# Fitting a helical minibinder to an HU family protein

The chemical problem at this site is to cover a greasy surface that has polar and charged groups scattered along it. The target, an HU family DNA-binding protein from Eubacteriales, presents isoleucine, leucine and phenylalanine side chains close to threonines and acidic residues. The binder is an 81-residue minibinder that meets this surface with its first and third helices.

Target sequence: MVLIKGGQMKQKIIKPGVVRRIAEKIADEGINIPKETVDICLTAFLDTVADILSEGDSVVLKGYMNIYPKQYKAKEVKNVADQSRVYIPAHYKARIKTGTKLNAACKDLKGEM

Starting binder: SKRLTKRERRALGSIAFGLGWAAASLATKPDKEVEEELEQFIEEGRKVPDEIENPDARKILREVVSVLEQLLERWRERRRS

Backbone model:
Amino acid sequence: MVLIKGGQMKQKIIKPGVVRRIAEKIADEGINIPKETVDICLTAFLDTVADILSEGDSVVLKGYMNIYPKQYKAKEVKNVADQSRVYIPAHYKARIKTGTKLNAACKDLKGEM
Amino acid sequence: SKRLTKRERRALGSIAFGLGWAAASLATKPDKEVEEELEQFIEEGRKVPDEIENPDARKILREVVSVLEQLLERWRERRRS
């Protein structure tokens, strides 16, 4: 039985680790790409997503995710602890909706998350 | 090196976005329409490096286009088999 211990198996993979795994996935196809090139492309992709959202448009990566700006209307909220009120004007926030491949990747995870 | 100009960064971002789109499309069963769109994207991408003055950016763009071409060929091999 393979036992998954929390700290060893539940890690946050940061950008250098993502870059390495991308290069490895492409290498599995028999194609060599330098990690430095992958890193630059990943940064350019992320910056391009931000540019697209700033124009009010969406990024759709079929099977993976839909990245879009979502408008939230103005509202006033009350701090329950001290009865103060905060006005929040209308604004946009970036949202990501996952697609079928990402959701399916999580299908067999146990409830220990 | 050199900082990328805004035009060069947009070109690199577009090609990198195409790589992400191509990778996502490979995760599904490819059809003829997706293959034709990728082919056309690669054809346009082959022209972009010739328009780029920064030599580092030009090299990166050529490398990414080459990777896209090879990925497309792998995709075609899977469809035939």

All structures and outcomes here are model predictions, and experiments might show something different. Each step modifies the template, meaning the best design so far. Substitutions always refer to the binder.

## 1. G20F

Gly20, in binder helix 1, has no side chain and no stable contact with the target. Predicted affinity after G20F stands far above that of the template. The new ring lies against target Ile22, Cys41, Leu42 and Phe45, while binder Leu12 loses contact with target Ala44. Phenylalanine probably fills a hydrophobic pocket that glycine leaves empty, and it may also steady the helix. G20F enters the template.

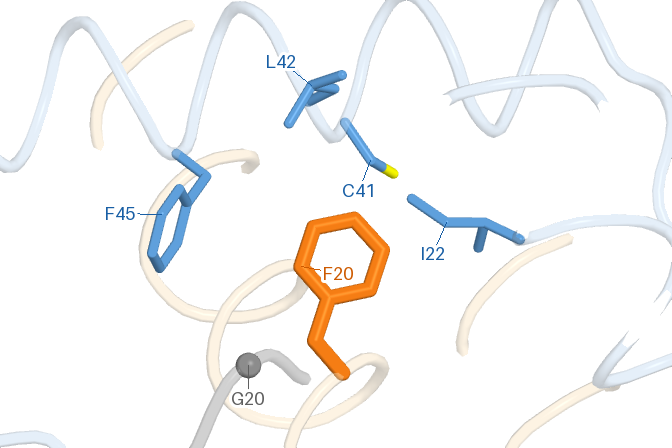
G20F is shown with target Ile22, Cys41, Leu42 and Phe45, with the old residue gray, the new side chain orange and target residues blue, as in all close-ups. Throughout, dashed lines are the polar contacts of just the one model drawn; the description keeps to bonds found in a majority of the models.

## 2. Q70V

Gln70, in helix 3, rests against Ile31 in a target loop. The Q70V substitution severely compromises computed affinity. Valine still touches Ile31, so the contacts do not explain the drop. Its branching next to the backbone may suit the helix less well than glutamine does. The template keeps Gln70.

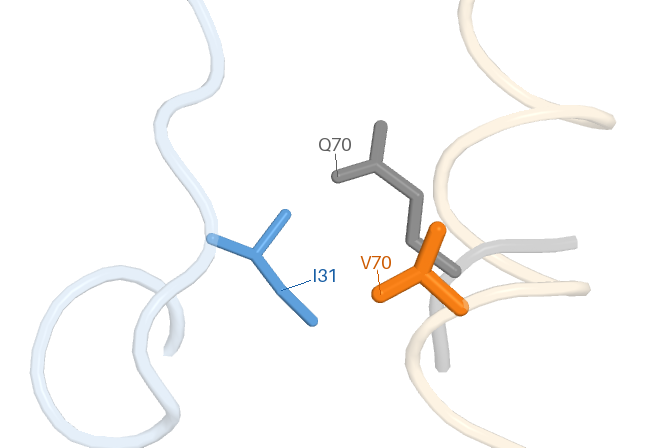
Q70V is shown beside target Ile31.

## 3. R9T

Arg9, in helix 1, only grazes target Ala44, Asp47 and Thr48. The binder carrying R9T roughly matches the template in predicted binding. Threonine sits against Ala44, binder Leu12 regains that same residue, and binder Trp21 meets target Tyr64. These gains may simply offset the loss of arginine's loose contacts. Arg9 stays.

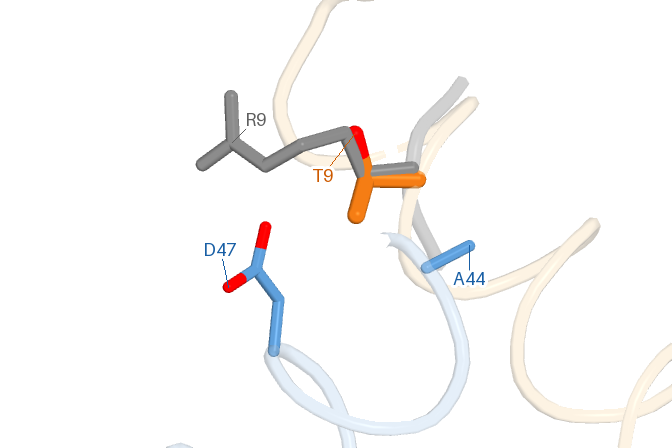
R9T is shown with target Ala44 and Asp47.

## 4. E63W

Glu63, in helix 3, forms a hydrogen bond with target Thr37. In the model, E63W appears to compromise binding heavily. Tryptophan leans on target Pro34, and the hydrogen bond is gone. New contacts elsewhere, including a salt bridge from binder Lys6 to target Glu55, do not compensate. A bulky ring is probably a poor partner for the threonine hydroxyl, and Glu63 is retained.

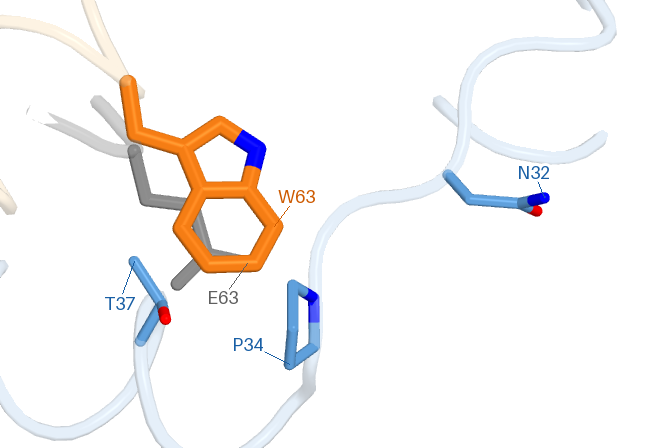
E63W is shown near target Asn32, Pro34 and Thr37.

## 5. E63A

The same glutamate, bonded to target Thr37, now becomes alanine. Computed affinity after E63A falls below that of the template. Alanine makes no lasting target contact. Since a small replacement also costs something, the hydrogen bond itself probably matters, and tryptophan's larger penalty may reflect added crowding. The template is unchanged.

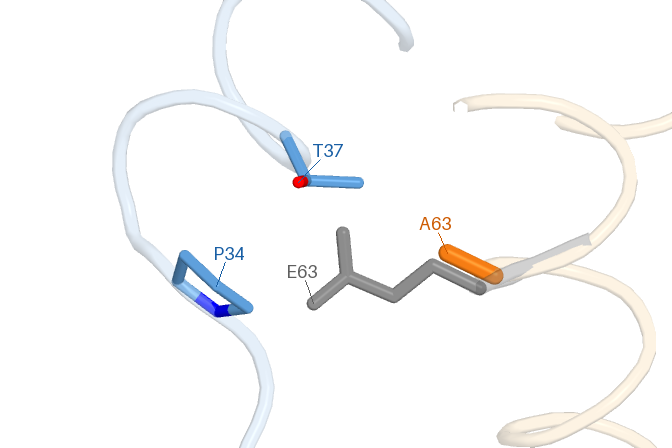
E63A is shown with target Pro34 and Thr37.

## 6. A16F

Ala16 lies a helical turn from binder Phe20 and touches target Cys41. The A16F substitution sharply reduces predicted affinity. The added ring reaches target Ile22, Cys41, Leu42 and Phe45, the very pocket that Phe20 occupies. Phe20 loses Ile22 and Cys41, and binder Phe17 loses Phe45. The rings seem to compete for the same space, so Ala16 stays.

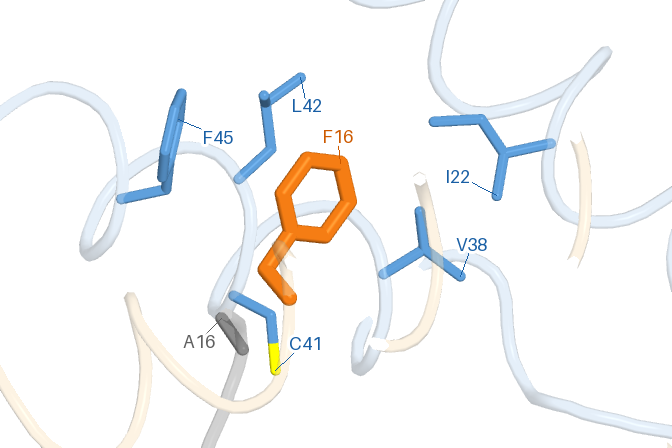
A16F is shown among target Ile22, Val38, Cys41, Leu42 and Phe45.

## 7. Q70I

Gln70, next to target Ile31, is now replaced by isoleucine. The Q70I binder underperforms the template by a wide margin in modelled binding. Contact with Ile31 persists, and binder Ala24 and Glu33 even gain interactions with target Tyr64 and Lys62, respectively. Like valine, isoleucine branches near the backbone and lacks a polar tip. Either feature could be responsible, and Gln70 remains.

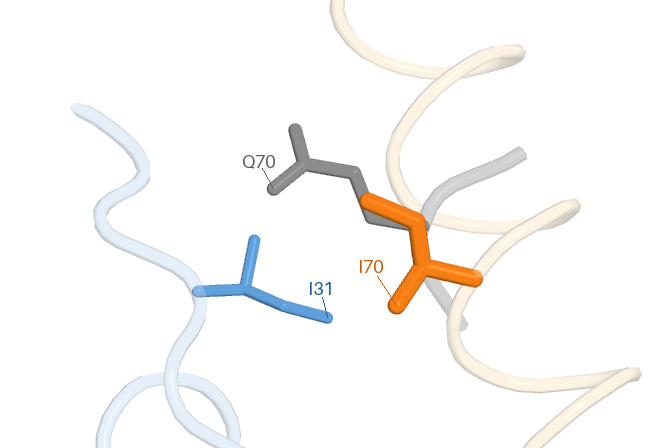
Q70I is shown beside target Ile31.

## 8. F20Y

Phe20 sits among target Ile22, Cys41, Leu42 and Phe45, and F20Y adds a hydroxyl to its ring. This appears to weaken predicted binding greatly. Tyrosine holds no consistent contact with the target. The pocket probably offers the hydroxyl neither room nor a partner to replace the water it would shed. Phe20 is kept.

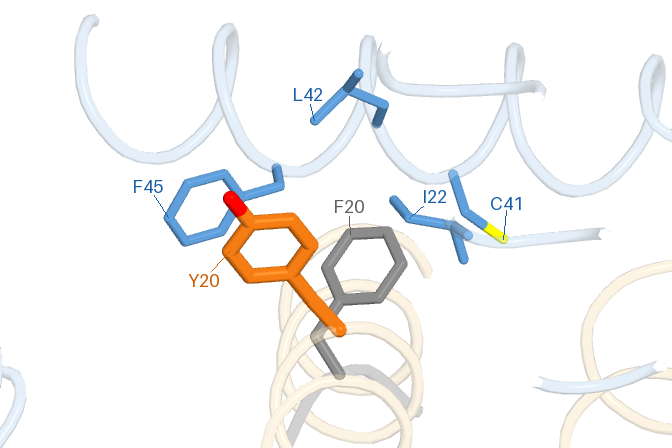
F20Y is shown with target Ile22, Cys41, Leu42 and Phe45.

## 9. A23M

Ala23, in helix 1, touches target Ile26. Modelled affinity after A23M stands above that of the template. Methionine keeps Ile26 and extends to target Ile22, although binder Phe17 loses target Leu61. The flexible, nonpolar chain likely extends the hydrophobic patch around Phe20 without displacing the ring. A23M is carried forward.

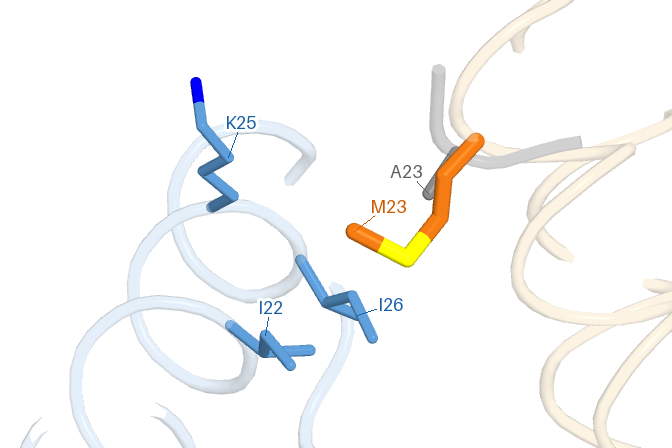
A23M is shown with target Ile22, Lys25 and Ile26.

## 10. E63M and R74G

Both positions lie in helix 3. Glu63 bonds to target Thr37, while Arg74 lies along target Glu29 and donates a hydrogen bond to its backbone. Together, E63M and R74G badly compromise predicted affinity. Methionine touches target Pro34 and Thr37 without the hydrogen bond, glycine offers no stable contact, and binder Ile60 loses Thr37. Losing both polar anchors is a plausible cause, and glycine may loosen the helix, but their shares cannot be separated. Neither substitution is adopted.

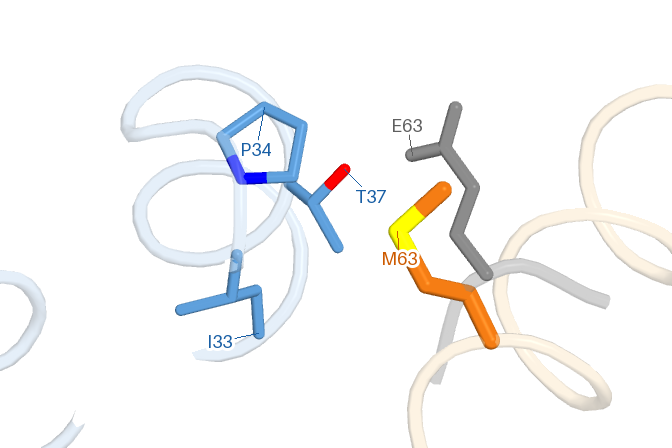
E63M is shown near target Ile33, Pro34 and Thr37.

## 11. L12M and F20W

In helix 1, Leu12 just brushes target Ala44, and Phe20 fills the pocket of target Ile22, Cys41, Leu42 and Phe45. The binder carrying L12M and F20W falls far short of the template in computed binding. Methionine finds target Ile40, but tryptophan makes no settled contact, and binder Met23 trades target Ile22 for Lys25. An oversized ring would fit the tyrosine result, though L12M may contribute. Both original residues stay.

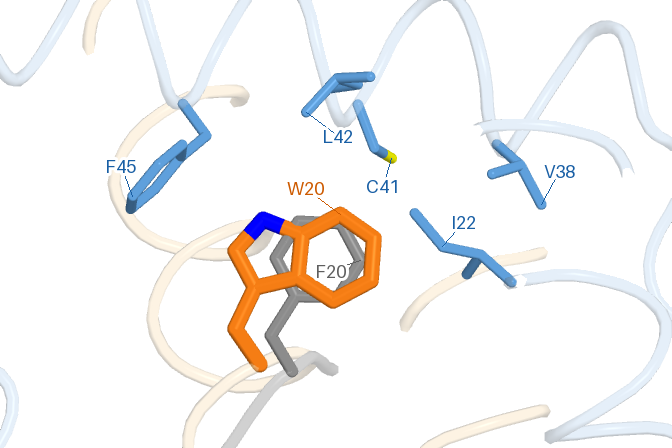
F20W is shown with target Ile22, Val38, Cys41, Leu42 and Phe45.

## 12. R9M

In the current template, Arg9 forms a salt bridge with target Asp51. R9M appears to compromise binding in the prediction. Methionine lies against target Thr43 and Ala44 and binder Leu12 gains nonpolar contacts, but the salt bridge disappears, as does the contact of binder Ile60 with target Thr37. The lost charge pair may explain the decline, since the neutral R9T result comes from a template without that bridge. Arg9 is retained.

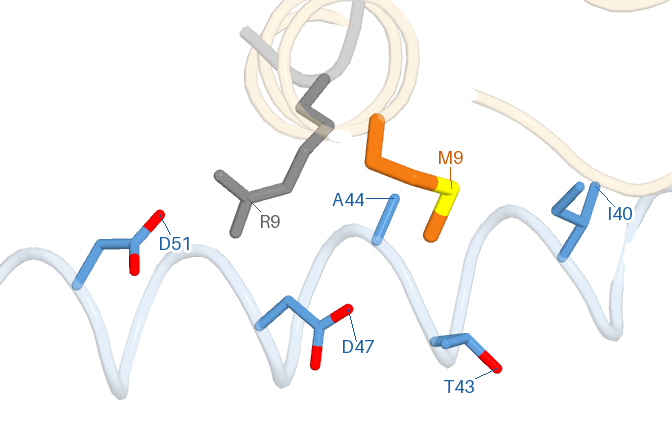
R9M is shown with target Ile40, Thr43, Ala44, Asp47 and Asp51.

## 13. D56I and I60V

In helix 3, Asp56 has no regular target contact, and Ile60 rests on target Thr37 and Ile40. Predicted affinity after D56I and I60V rises above that of the template. Valine preserves both contacts, while the new isoleucine only skims Ile40. Removing a charge near this nonpolar residue may help, or valine may fit more comfortably. Neither substitution is tested alone, and both enter the template.

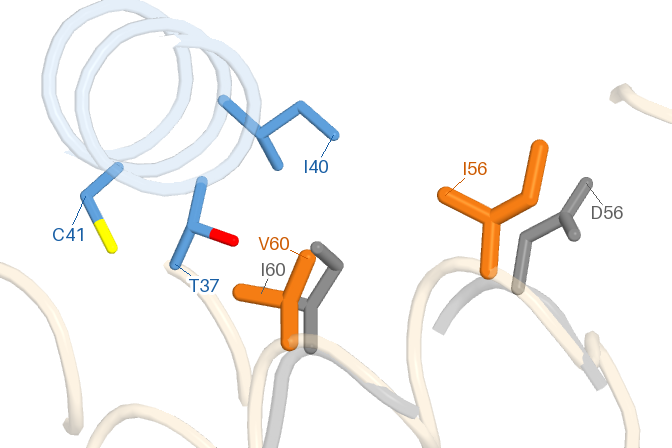
D56I and I60V are shown with target Thr37, Ile40 and Cys41.

## 14. E51S

Binder Glu51, in helix 2, makes no persistent contact with the target. The E51S substitution leaves computed affinity about where it is. Serine makes no contact either, which probably explains the tolerance. Elsewhere, binder Leu19 gains target Cys41 and binder Arg74 loses target Ile31. The template keeps Glu51.

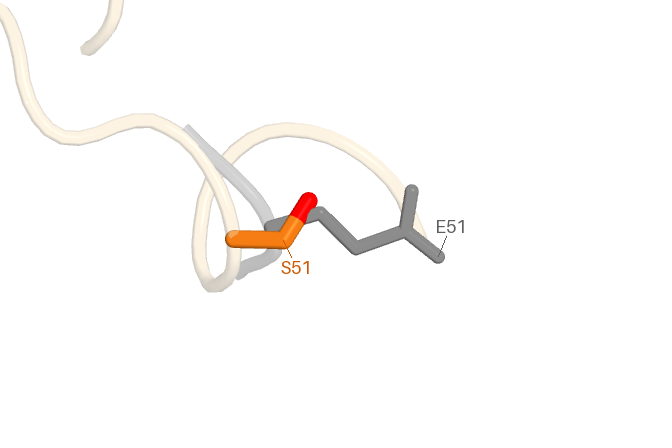
E51S is shown with no target residue close enough to draw.

## 15. L71Q

Leu71, in helix 3, lies against target Glu29 and Ile31. The L71Q binder greatly underperforms the template in predicted binding. Glutamine keeps Ile31 but loses Glu29. A polar amide is probably a poor replacement for leucine in covering the nonpolar parts of these residues. Leu71 stays.

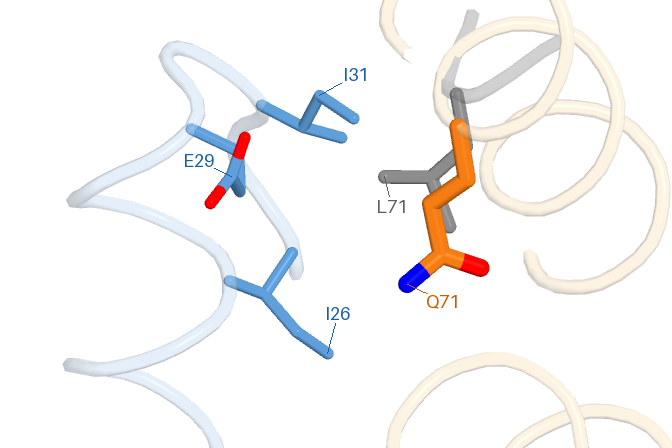
L71Q is shown with target Ile26, Glu29 and Ile31.

## 16. V60Q

Val60 nestles against target Thr37 and Ile40. According to the model, V60Q weakens binding severely. Glutamine makes only glancing contact with target Glu36, Thr37 and Ile40, and binder Ala16 loses target Phe45. Both isoleucine and valine sit firmly here, which suggests that the spot calls for a compact hydrocarbon side chain. Val60 is kept.

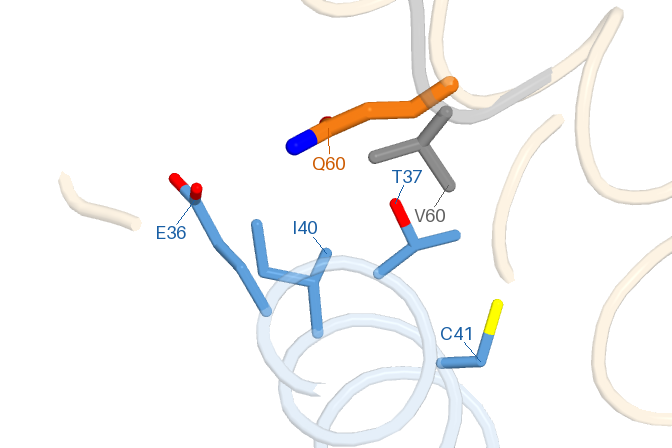
V60Q is shown with target Glu36, Thr37, Ile40 and Cys41.

## 17. K47R

Binder Lys47, in helix 2, does not engage the target. Modelled affinity after K47R is about level with that of the template. Arginine also stays clear of the target, though binder Arg74 loses target Ile31. Conserving a charge away from the interface probably changes little, and Lys47 remains.

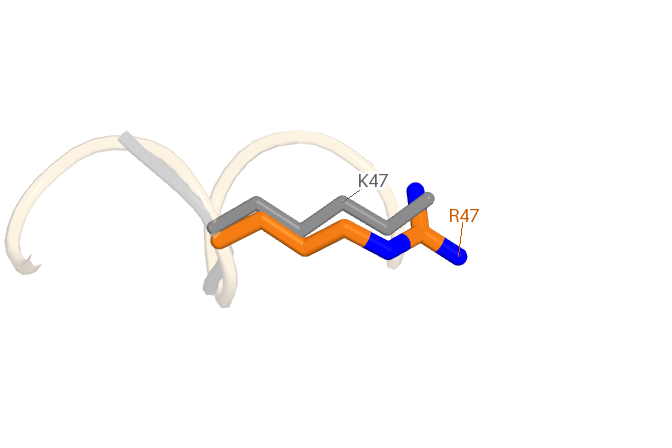
K47R is shown with no target residue close enough to draw.

## What this target wants from a binder

The best design comes from step 13 and carries G20F, A23M, D56I and I60V. Its predicted binding is far better than that of the starting binder, and its interface is modelled with confidence.

Final binder: SKRLTKRERRALGSIAFGLFWAMASLATKPDKEVEEELEQFIEEGRKVPDEIENPIARKVLREVVSVLEQLLERWRERRRS

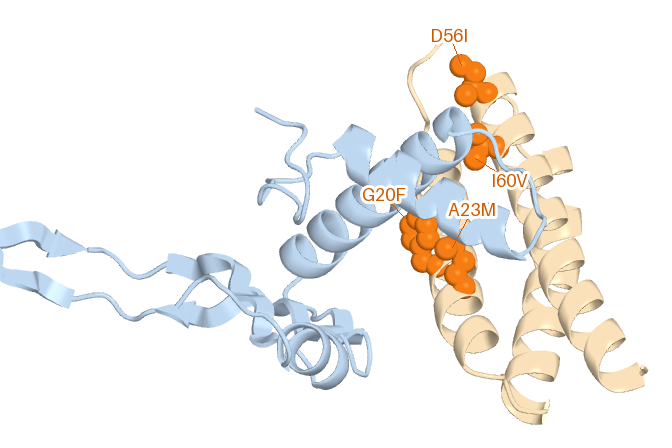
The final complex is shown with the target pale blue, the binder pale orange and the side chains that differ from the start as orange spheres.

On helix 1, the predictions favor phenylalanine at position 20, in the pocket of target Ile22, Cys41, Leu42 and Phe45. It is best flanked by a small Ala16 and a flexible Met23, which reaches target Ile22, Lys25 and Ile26. Binder Phe17 also covers target Phe45, Thr48 and Val59, though it is never varied. Arg9 seems useful when it pairs with target Asp51.

On helix 3, they favor a mixture of nonpolar and polar groups. Val60, introduced together with Ile56, covers target Thr37 and Ile40, and Glu63 supplies a hydrogen bond to Thr37. Binder Val67, Gln70 and Leu71 gather around target Ile31. Arg74 bonds to the backbone of target Glu29, although its contribution is not isolated.

The predictions argue against tyrosine and probably tryptophan at binder position 20, a competing ring at 16, glutamine at 60 or 71, valine or isoleucine at 70, and giving up the hydrogen bond at 63. The helix 2 substitutions make little difference. Added hydrophobic bulk is expected to pay off where it fills vacant space and leaves existing polar partnerships intact.